The target is a bacterial glutaredoxin family protein.

Target sequence: MPDAVIVYSQEGCPPCGAVKEYLTRRGVPFVVKDIGRDVSARNEFLRKGFRGTPVVLVGDEAIVGFDRARIDRALLRQPRGEQAKTPVDIVW

Starting antibody Fv, numbered sequentially along each chain: VH: QVQLQQSAAELARPGASVKMSCKASGYTSTDNNFHWVKQRPGQGLEWIGYINPDLGLIEYNQNFKDKTTLTADKSSSTAYMQLNSLTSEDSAVYYCARDKGDITAAYWGQGTLVTVSA VL: DIVLTQSPASLAVSLGQRATISCRASESLSSGSDKYLNWFQQTPGQPPKLLIYGASKLQSGVPARFSGSGSGTDFSLNIHPMEEDDTAMYFCQQNKYMPLTFGGGTKLEIK

Folding the sequences together gives this model.
């Protein structure tokens, strides 16, 4: 199974909200990592070279900002089964 | 090596505001945070908050959210803290610190003494 | 907020002997192999000085007589052998979640 979709987010970030809303409407499971309050999430974010939120991580592809077209293409490359919305071992 | 120079001691009256500075020098990563820490005489350490100018991220300890305002000037590598509505409880040494990029405060300024007297 | 409880509040140790300071957290400071507990030394009139980070990692320039250990909620700072320059206040600090918090401090002196 491929890794969960990860959204690096922070408070006061309107495009972060837009990304989460979009993924929810698509029925895509994702994990939110709050880089403002969770130090381990922040350290992970910076270690990966990211500098601004949101960042949507789909497999190995990092998508900076709310870039719908890139998110959609990255989701199509994930081979975790075309049975979207089937329960998986991904934590919300 | 990173060095932090803080502004001079402040003497203020109750109800006033003071603004202190913390200038970083030496070669530093632009992804480091400036932390602020309060210490009353003979007391422990209280974390006030931090500012990361590169991410635009500011986090406050809830106890200081209404007391303090953190700002920074990235071009001069200087962080600022303003204390508002001063009372005698605000009399303390205020330290700035920078971390190694991982929220570990490795570099500390000499402190700025604030004395609030009627 | 994560509460850190240090013990003892005060400790006197003879030169050359071992000093041990404890820090207990109100919740786990471990995440995988990472440990979010730091130790600071403070002498009068000076800023805090980082000694140990990540529970057990020695900061550059800190003597090897300082060591840290622990995981989960229980951590220790060890100083052996005790030297005159080690007379100071010692604080633990967690950096797992904001707000960052410090222990109440331990005063260490020569017996």
């Amino acid at each position: 199974m491929p890794d969960a979709v990860i959204v690096y987010s922070q408070e006061g970030c309107p495009p972060c909200g837009a990304v989460k809303e979009y993924l929810t409407r698509r029925g895509v499971p994702f994990v939110v990592k709050d880089i403002g309050r969770d130090v381990s999430a922040r350290n992970e974010f910076l270690r990966k070279g990211f500098r601004g939120t949101p960042v949507v991580l789909v497999g190995d592809e990092a998508i900076v900002g709310f870039d719908r077209a890139r998110i959609d293409r990255a989701l199509l490359r994930q081979p975790r089964g075309e049975q979207a919305k089937t329960p998986v071992d991904i934590v919300w | 090596q990173v060095q932090l120079q803080q502004s001079a001691a402040e003497l203020a009256r109750p109800g006033a505001s003071v603004k202190m500075s913390c200038k970083a020098s030496g070669y530093t990563s632009t992804d480091n945070n400036f932390h602020w820490v309060k210490q009353r005489p003979g007391q422990g350490l209280e974390w006030i908050g931090y500012i990361n100018p590169d991410l635009g991220l500011i986090e406050y300890n809830q106890n200081f959210k209404d007391k303090t305002t953190l700002t920074a000037d990235k071009s001069s590598s200087t962080a600022y803290m303003q204390l508002n509505s001063l009372t005698s409880e605000d009399s303390a040494v205020y330290y700035c610190a920078r971390d190694k990029g991982d929220i570990t405060a490795a570099y500390w300024g000499q402190g700025t003494l604030v004395t609030v007297s009627a | 907020d994560i509460v850190l409880t240090q013990s003892p509040a005060s400790l006197a140790v003879s030169l050359g002997q071992r000093a041990t300071i404890s820090c207990r957290a109100s919740e786990s400071l471990s995440s995988g192999s990472d440990k979010y507990l730091n130790w600071f030394q403070q002498t009068p009139g000076q800023p805090p000085k980082l000694l140990i980070y990540g529970a057990s990692k020695l900061q550059s320039g800190v003597p090897a007589r300082f060591s840290g250990s622990g995981s989960g909620t229980d951590f220790s700072l060890n100083i052996h052998p005790m030297e005159e320059d080690d007379t100071a206040m010692y604080f633990c600090q967690q950096n797992k979640y904001m707000p960052l918090t410090f222990g109440g401090g331990t005063k260490l002196e020569i017996k």

Every structure here, and every gain, loss or tie in binding, is computed rather than measured.

Q: How would you describe the predicted impact on binding of aspartate in place of heavy Tyr50, with tryptophan in place of light Lys96?

A: Negative, most likely. The substitutions trade an aromatic ring in CDR-H2 for a small acid, and a positive charge in CDR-L3 for a bulky ring. Neither this design nor the starting one can be placed reliably on the target, so contacts offer no explanation. The starting design remains the parent sequence.

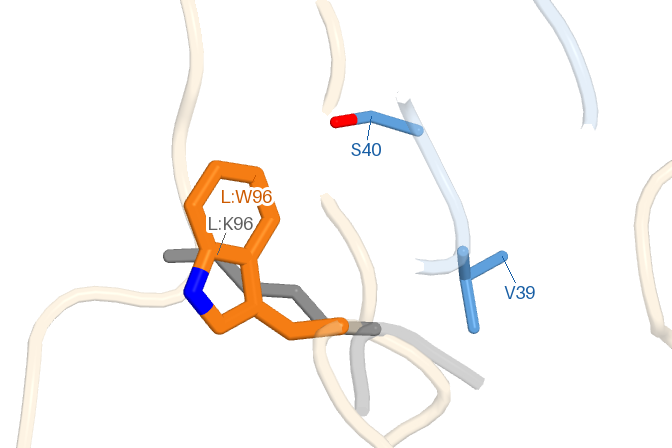
Tryptophan in place of light Lys96 near the target's Val39 and Ser40, with the old side chain gray, the new one orange and target residues blue. Each close-up shows one of several predicted models, with close polar atoms joined by dashes; only those that persist from model to model count as bonds in the text.

Q: With glutamate in place of heavy Asp54 and aspartate in place of heavy Glu59, is the design predicted to bind worse than the parent sequence?

A: Yes, worse. Both CDR-H2 positions keep their charge, one side chain growing by a carbon and the other shrinking. The binding mode stays uncertain, and neither substitution is kept.

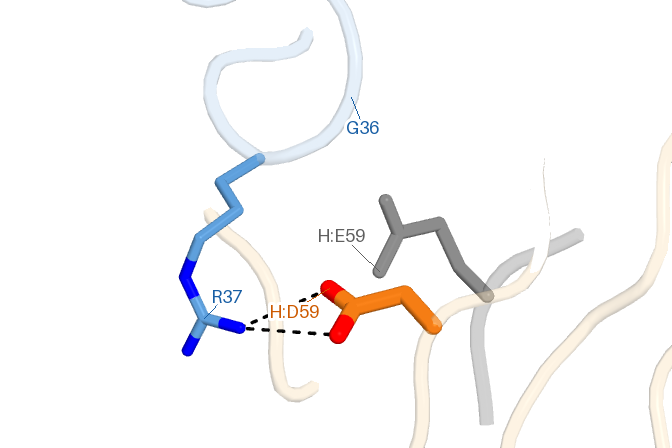
Aspartate in place of heavy Glu59, with the target's Gly36 and Arg37.

Q: Would glutamate in place of heavy Lys100, plus tyrosine in place of heavy Ile103, be expected to raise or lower binding?

A: Lower it, most likely. CDR-H3 has one charge reversed and gains an aromatic ring, but there is still no dependable pose to interpret. The parent sequence stands.

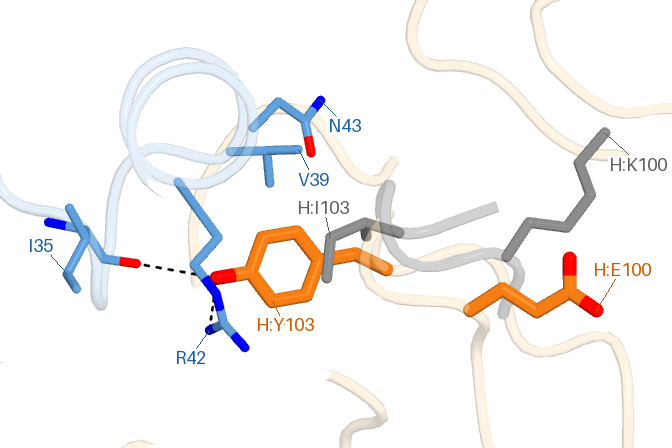
Glutamate in place of heavy Lys100 and tyrosine in place of heavy Ile103, with the target's Ile35, Val39, Arg42 and Asn43.

Q: True or false: with phenylalanine in place of heavy Leu57 and threonine in place of light Asn95, predicted binding falls short of the parent sequence's.

A: True, it is predicted to bind less well. A larger hydrophobic group in CDR-H2 and a branched polar one in CDR-L3 leave the pose unresolved and the cause unknown. Both are dropped.

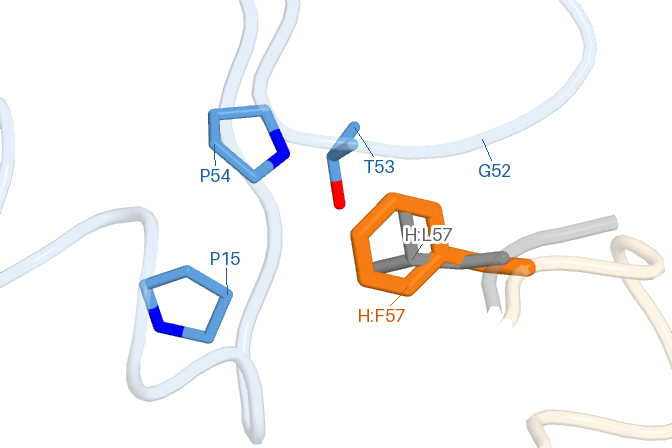
Phenylalanine in place of heavy Leu57, with the old binder laid onto the new pose beside the target's Pro15, Gly52, Thr53 and Pro54.

Q: What is the predicted impact of glutamate in place of heavy Asp102?

A: Strongly positive, and a well-defined pose appears. In CDR-H3, heavy Glu102 lies against the target's Asn43 and forms a salt bridge with its Arg47. The charge is unchanged, so the extra carbon probably matters by letting the side chain reach this helix. This design becomes the parent sequence.

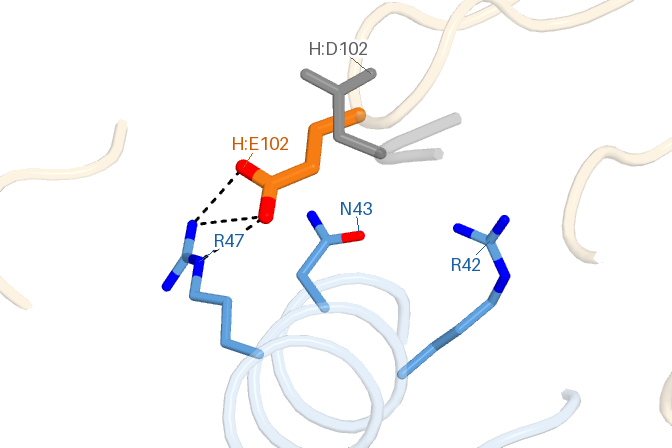
Glutamate in place of heavy Asp102, with the target's Arg42, Asn43 and Arg47.

Q: Is a design with lysine in place of heavy Asp31 and threonine in place of light Asn95 expected to bind worse than the parent sequence?

A: Yes, far worse. In the parent sequence, heavy Asp31 of CDR-H1 hydrogen-bonds through its backbone to the target's Arg42, while light Asn95 only grazes the target's Val39. The new design has no reliable pose. Losing an acid beside an arginine could be costly, though the two substitutions cannot be separated. Neither is kept.

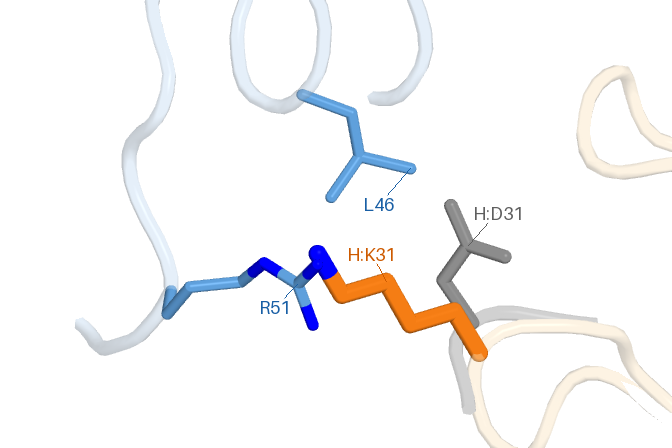
Lysine in place of heavy Asp31, laid onto the earlier design's pose near the target's Leu46 and Arg51.

Q: Would leucine in place of heavy Asp31, with glutamine in place of light Met98, be expected to raise or lower binding?

A: Lower it sharply, and the pose again becomes uncertain. Besides removing the acid near the target's Arg42, this alters a CDR-L3 residue that rests on the target's Arg37 and hydrogen-bonds to it through the backbone. Polar glutamine may suit the arginine's hydrocarbon stem less than methionine does, but either substitution could be responsible. The parent sequence stays.

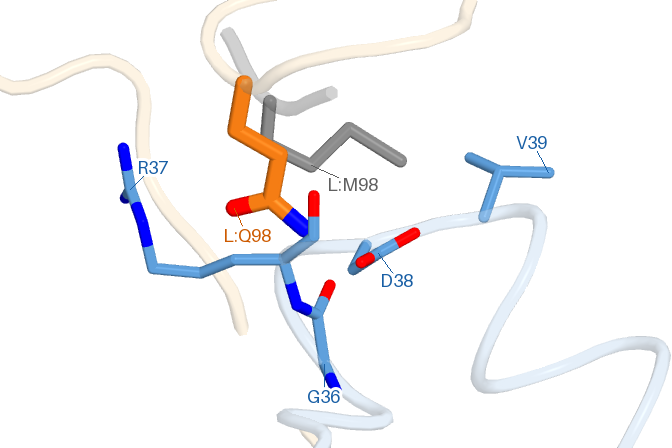
Glutamine in place of light Met98, laid onto the earlier design's pose beside the target's Gly36, Arg37, Asp38 and Val39.

Q: True or false: isoleucine in place of both heavy Leu57 and light Tyr97 weakens predicted binding.

A: False; it is predicted to bind better. Heavy Leu57 touches the target's Gln10, Ile35 and Gly36, and isoleucine retains the last two. Light Tyr97 lies against the target's Asp38, whereas isoleucine only brushes that residue and the target's Arg37. Heavy Leu55 also loses touch with the target's Leu46. These thinner contacts do not explain the gain, but both isoleucines enter the parent sequence.

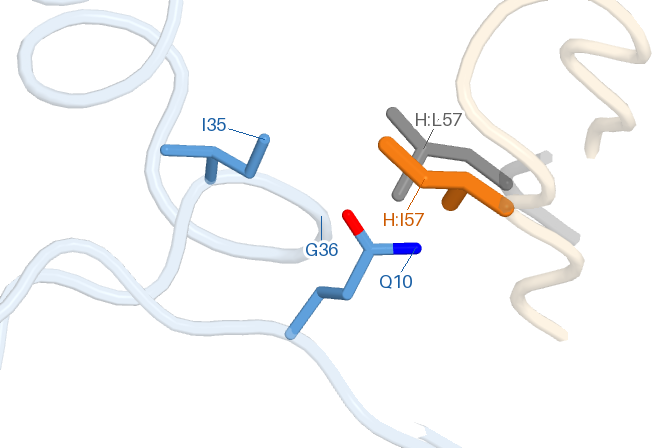
Isoleucine in place of heavy Leu57, with the target's Gln10, Ile35 and Gly36.

Q: How would you describe the predicted effect of arginine in place of light Asn95?

A: Strongly negative. The asparagine makes only glancing contact with the target's Val39, yet with arginine no trustworthy pose remains. A long, positive side chain may be hard to accommodate against this arginine-rich surface. The asparagine stays.

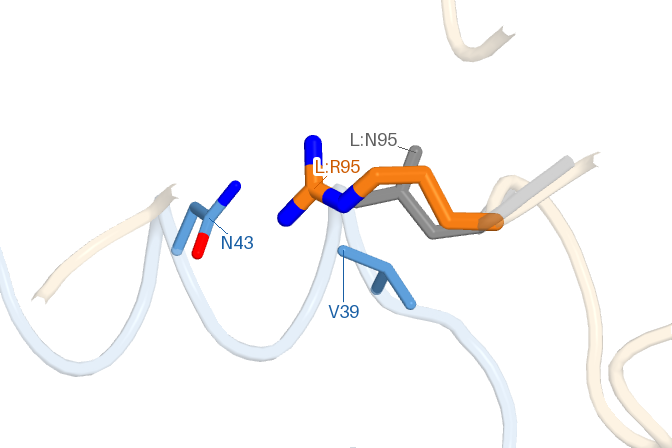
Arginine in place of light Asn95, with the target's Val39 and Asn43.

Q: Is the design with threonine in place of heavy Leu55 predicted to bind worse than the parent sequence?

A: Yes, much worse. The leucine, in CDR-H2, leans on the target's Arg51 and hydrogen-bonds through its backbone to the target's Gln10. Threonine makes no lasting contact, and the pose shifts. Heavy Tyr50, Gly56 and Ile57 lose contacts with the target's Gly36, Gln10 and Ile35, respectively, while heavy Ile103 and light Tyr36 and Lys96 gain contacts around the target's Val39, Ser40 and Asn43. Leucine seems to help seat CDR-H2, and it is retained.

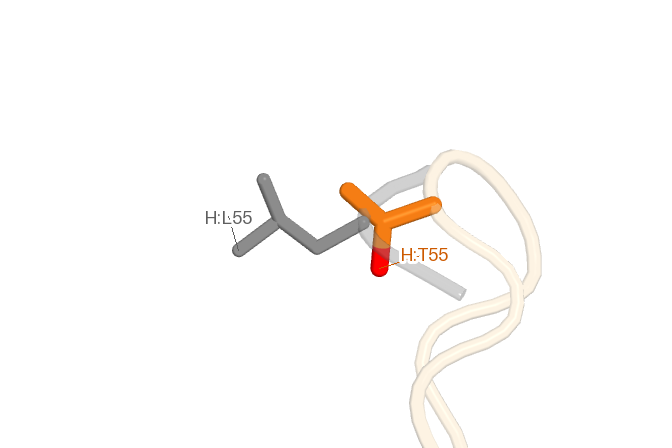
Threonine in place of heavy Leu55, with the old binder laid onto the new pose and no target residue close enough to draw.

Q: Would valine in place of heavy Thr30, plus isoleucine in place of heavy Glu59, be expected to raise or lower binding?

A: Raise it, most likely. Heavy position 30 has no steady contact with either side chain. Heavy Glu59 touches the target's Gly36 and Arg37 but sits near the like charge of its Asp34. Isoleucine keeps the arginine contact without that repulsion, a plausible benefit, though valine may also contribute.

Elsewhere, heavy Asp31 now meets the target's Leu46, heavy Ile57 reaches its Gln10, and heavy Leu55 moves from its Arg51 to its Arg42. Heavy Gly56 loses a hydrogen bond to the target's Gln10, and heavy Glu102 loses its salt bridge. Both substitutions join the parent sequence.

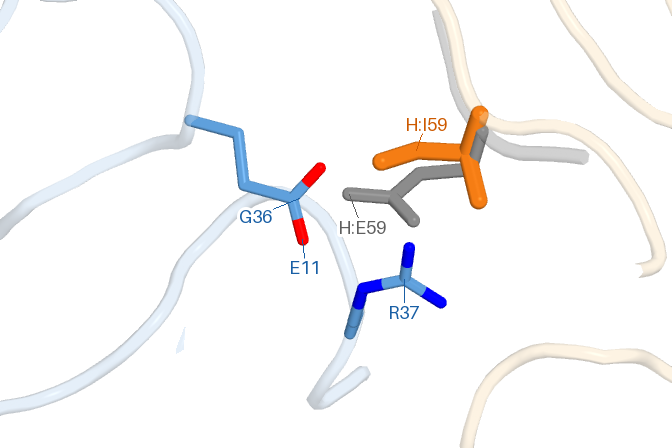
Isoleucine in place of heavy Glu59, with the target's Glu11, Gly36 and Arg37.

Q: True or false: with phenylalanine in place of heavy Leu55, the design is no longer expected to bind as well as the parent sequence.

A: True, and by a wide margin. Leucine rests on the target's Arg42 with its backbone bonded to the target's Gln10, whereas phenylalanine leaves the pose undetermined. Since smaller threonine also fares badly, this spot appears to need leucine's size and shape as well as its hydrophobicity. Leucine stays.

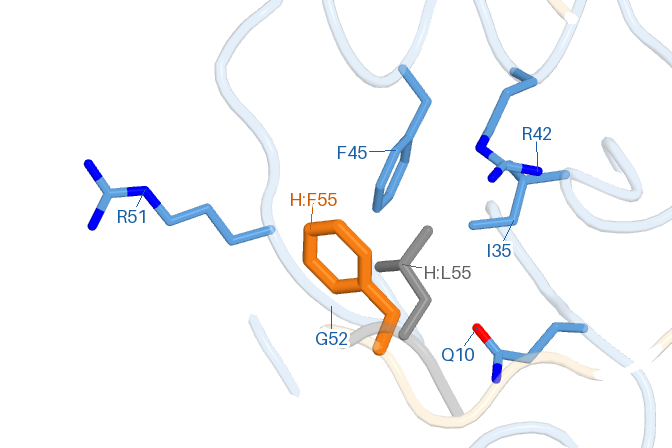
Phenylalanine in place of heavy Leu55, laid onto the earlier design's pose among the target's Gln10, Ile35, Arg42, Phe45, Arg51 and Gly52.

Q: What impact on binding would you predict for glutamate in place of heavy Asn33?

A: A strongly negative one, most likely. This CDR-H1 asparagine hydrogen-bonds to the target's Arg42, but glutamate, despite its complementary charge, holds no steady contact. Heavy Asp31 loses its salt bridge to that arginine and its contact with the target's Leu46, and heavy Ile103 leaves the target's Val39. Heavy Glu102 regains its bridge to the target's Arg47, which does not compensate. The longer acid probably disrupts the arrangement around the target's Arg42, and it is discarded.

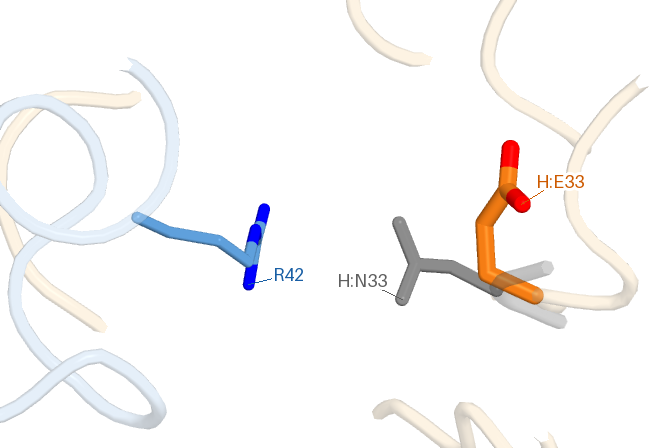
Glutamate in place of heavy Asn33, with the target's Arg42.

Q: With phenylalanine in place of heavy Asp31 and leucine in place of heavy Ile57, is predicted binding worse than for the parent sequence?

A: Yes, far worse, and no pose is dependable. Phenylalanine cannot reproduce the aspartate's salt bridge to the target's Arg42. Leucine alters the branching of a side chain that covers the target's Gln10, Ile35 and Gly36. An earlier design docks with that leucine, so the lost acid is the likelier cause, although it is not isolated. Neither is kept.

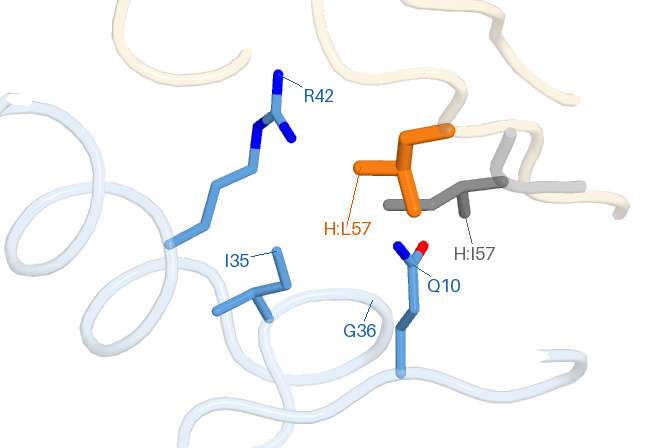
Leucine in place of heavy Ile57, with the target's Gln10, Ile35, Gly36 and Arg42.

Q: Would asparagine in place of heavy Ile59, with alanine in place of light Lys96, be expected to raise or lower binding?

A: Lower it greatly. Heavy position 59 swaps its packing against the target's Arg37 for a hydrogen bond to the backbone of its Gly36. Light position 96 keeps its backbone bond with the target's Val39. Heavy Tyr50, Asn33 and Asp31 lose contacts with the target's Gly36, Arg42 and Leu46, respectively. New contacts from heavy Ile103 and light Ser31 and Ile97 apparently cannot make up for this. Asparagine may displace heavy Tyr50 from its partner, but alanine could share the blame. The parent sequence stands.

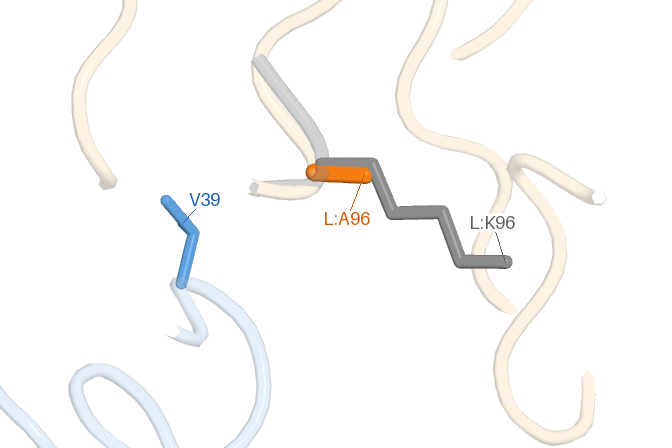
Alanine in place of light Lys96, with the target's Val39.

The best design overall carries heavy Val30, Ile57, Ile59 and Glu102 and light Ile97, and is predicted to bind far better than the start.

Final sequence: VH: QVQLQQSAAELARPGASVKMSCKASGYTSVDNNFHWVKQRPGQGLEWIGYINPDLGIIIYNQNFKDKTTLTADKSSSTAYMQLNSLTSEDSAVYYCARDKGEITAAYWGQGTLVTVSA VL: DIVLTQSPASLAVSLGQRATISCRASESLSSGSDKYLNWFQQTPGQPPKLLIYGASKLQSGVPARFSGSGSGTDFSLNIHPMEEDDTAMYFCQQNKIMPLTFGGGTKLEIK

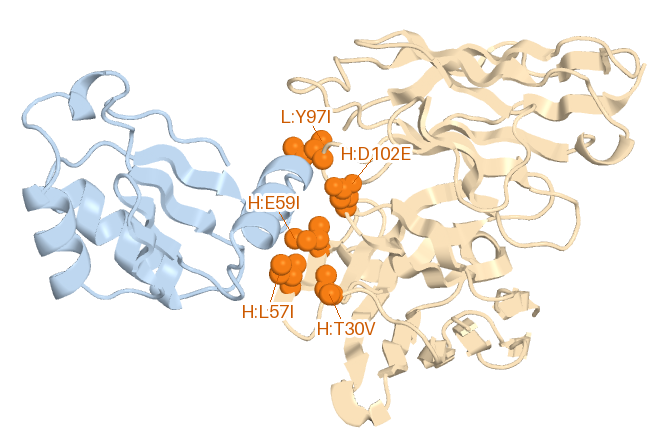
The whole final complex, with the target pale blue, the binder pale orange and side chains that differ from the start as orange spheres.

The predictions favor a binder that surrounds the target's Arg42 with an acid at heavy 31, hydrogen bonds from heavy Asn33 and Tyr50, and a leucine at heavy 55. They also favor glutamate over aspartate at heavy 102, against the target's Asn43, although its salt bridge to the target's Arg47 appears dispensable.

Along the target's loop from Ile35 to Arg37, the preferred side chains are hydrophobic: heavy Ile57 and Ile59 and light Met98, each changed only in paired substitutions. Heavy Ile103 and light Tyr36 cover the target's Val39, while the backbones of light Lys96 and Met98 pair with those of the target's Val39 and Arg37.

The clearest things to avoid, each tested alone, are threonine or phenylalanine at heavy 55, glutamate at heavy 33 and arginine at light 95. Paired substitutions also argue against removing the acid at heavy 31 or placing one at heavy 59, near the target's Asp34.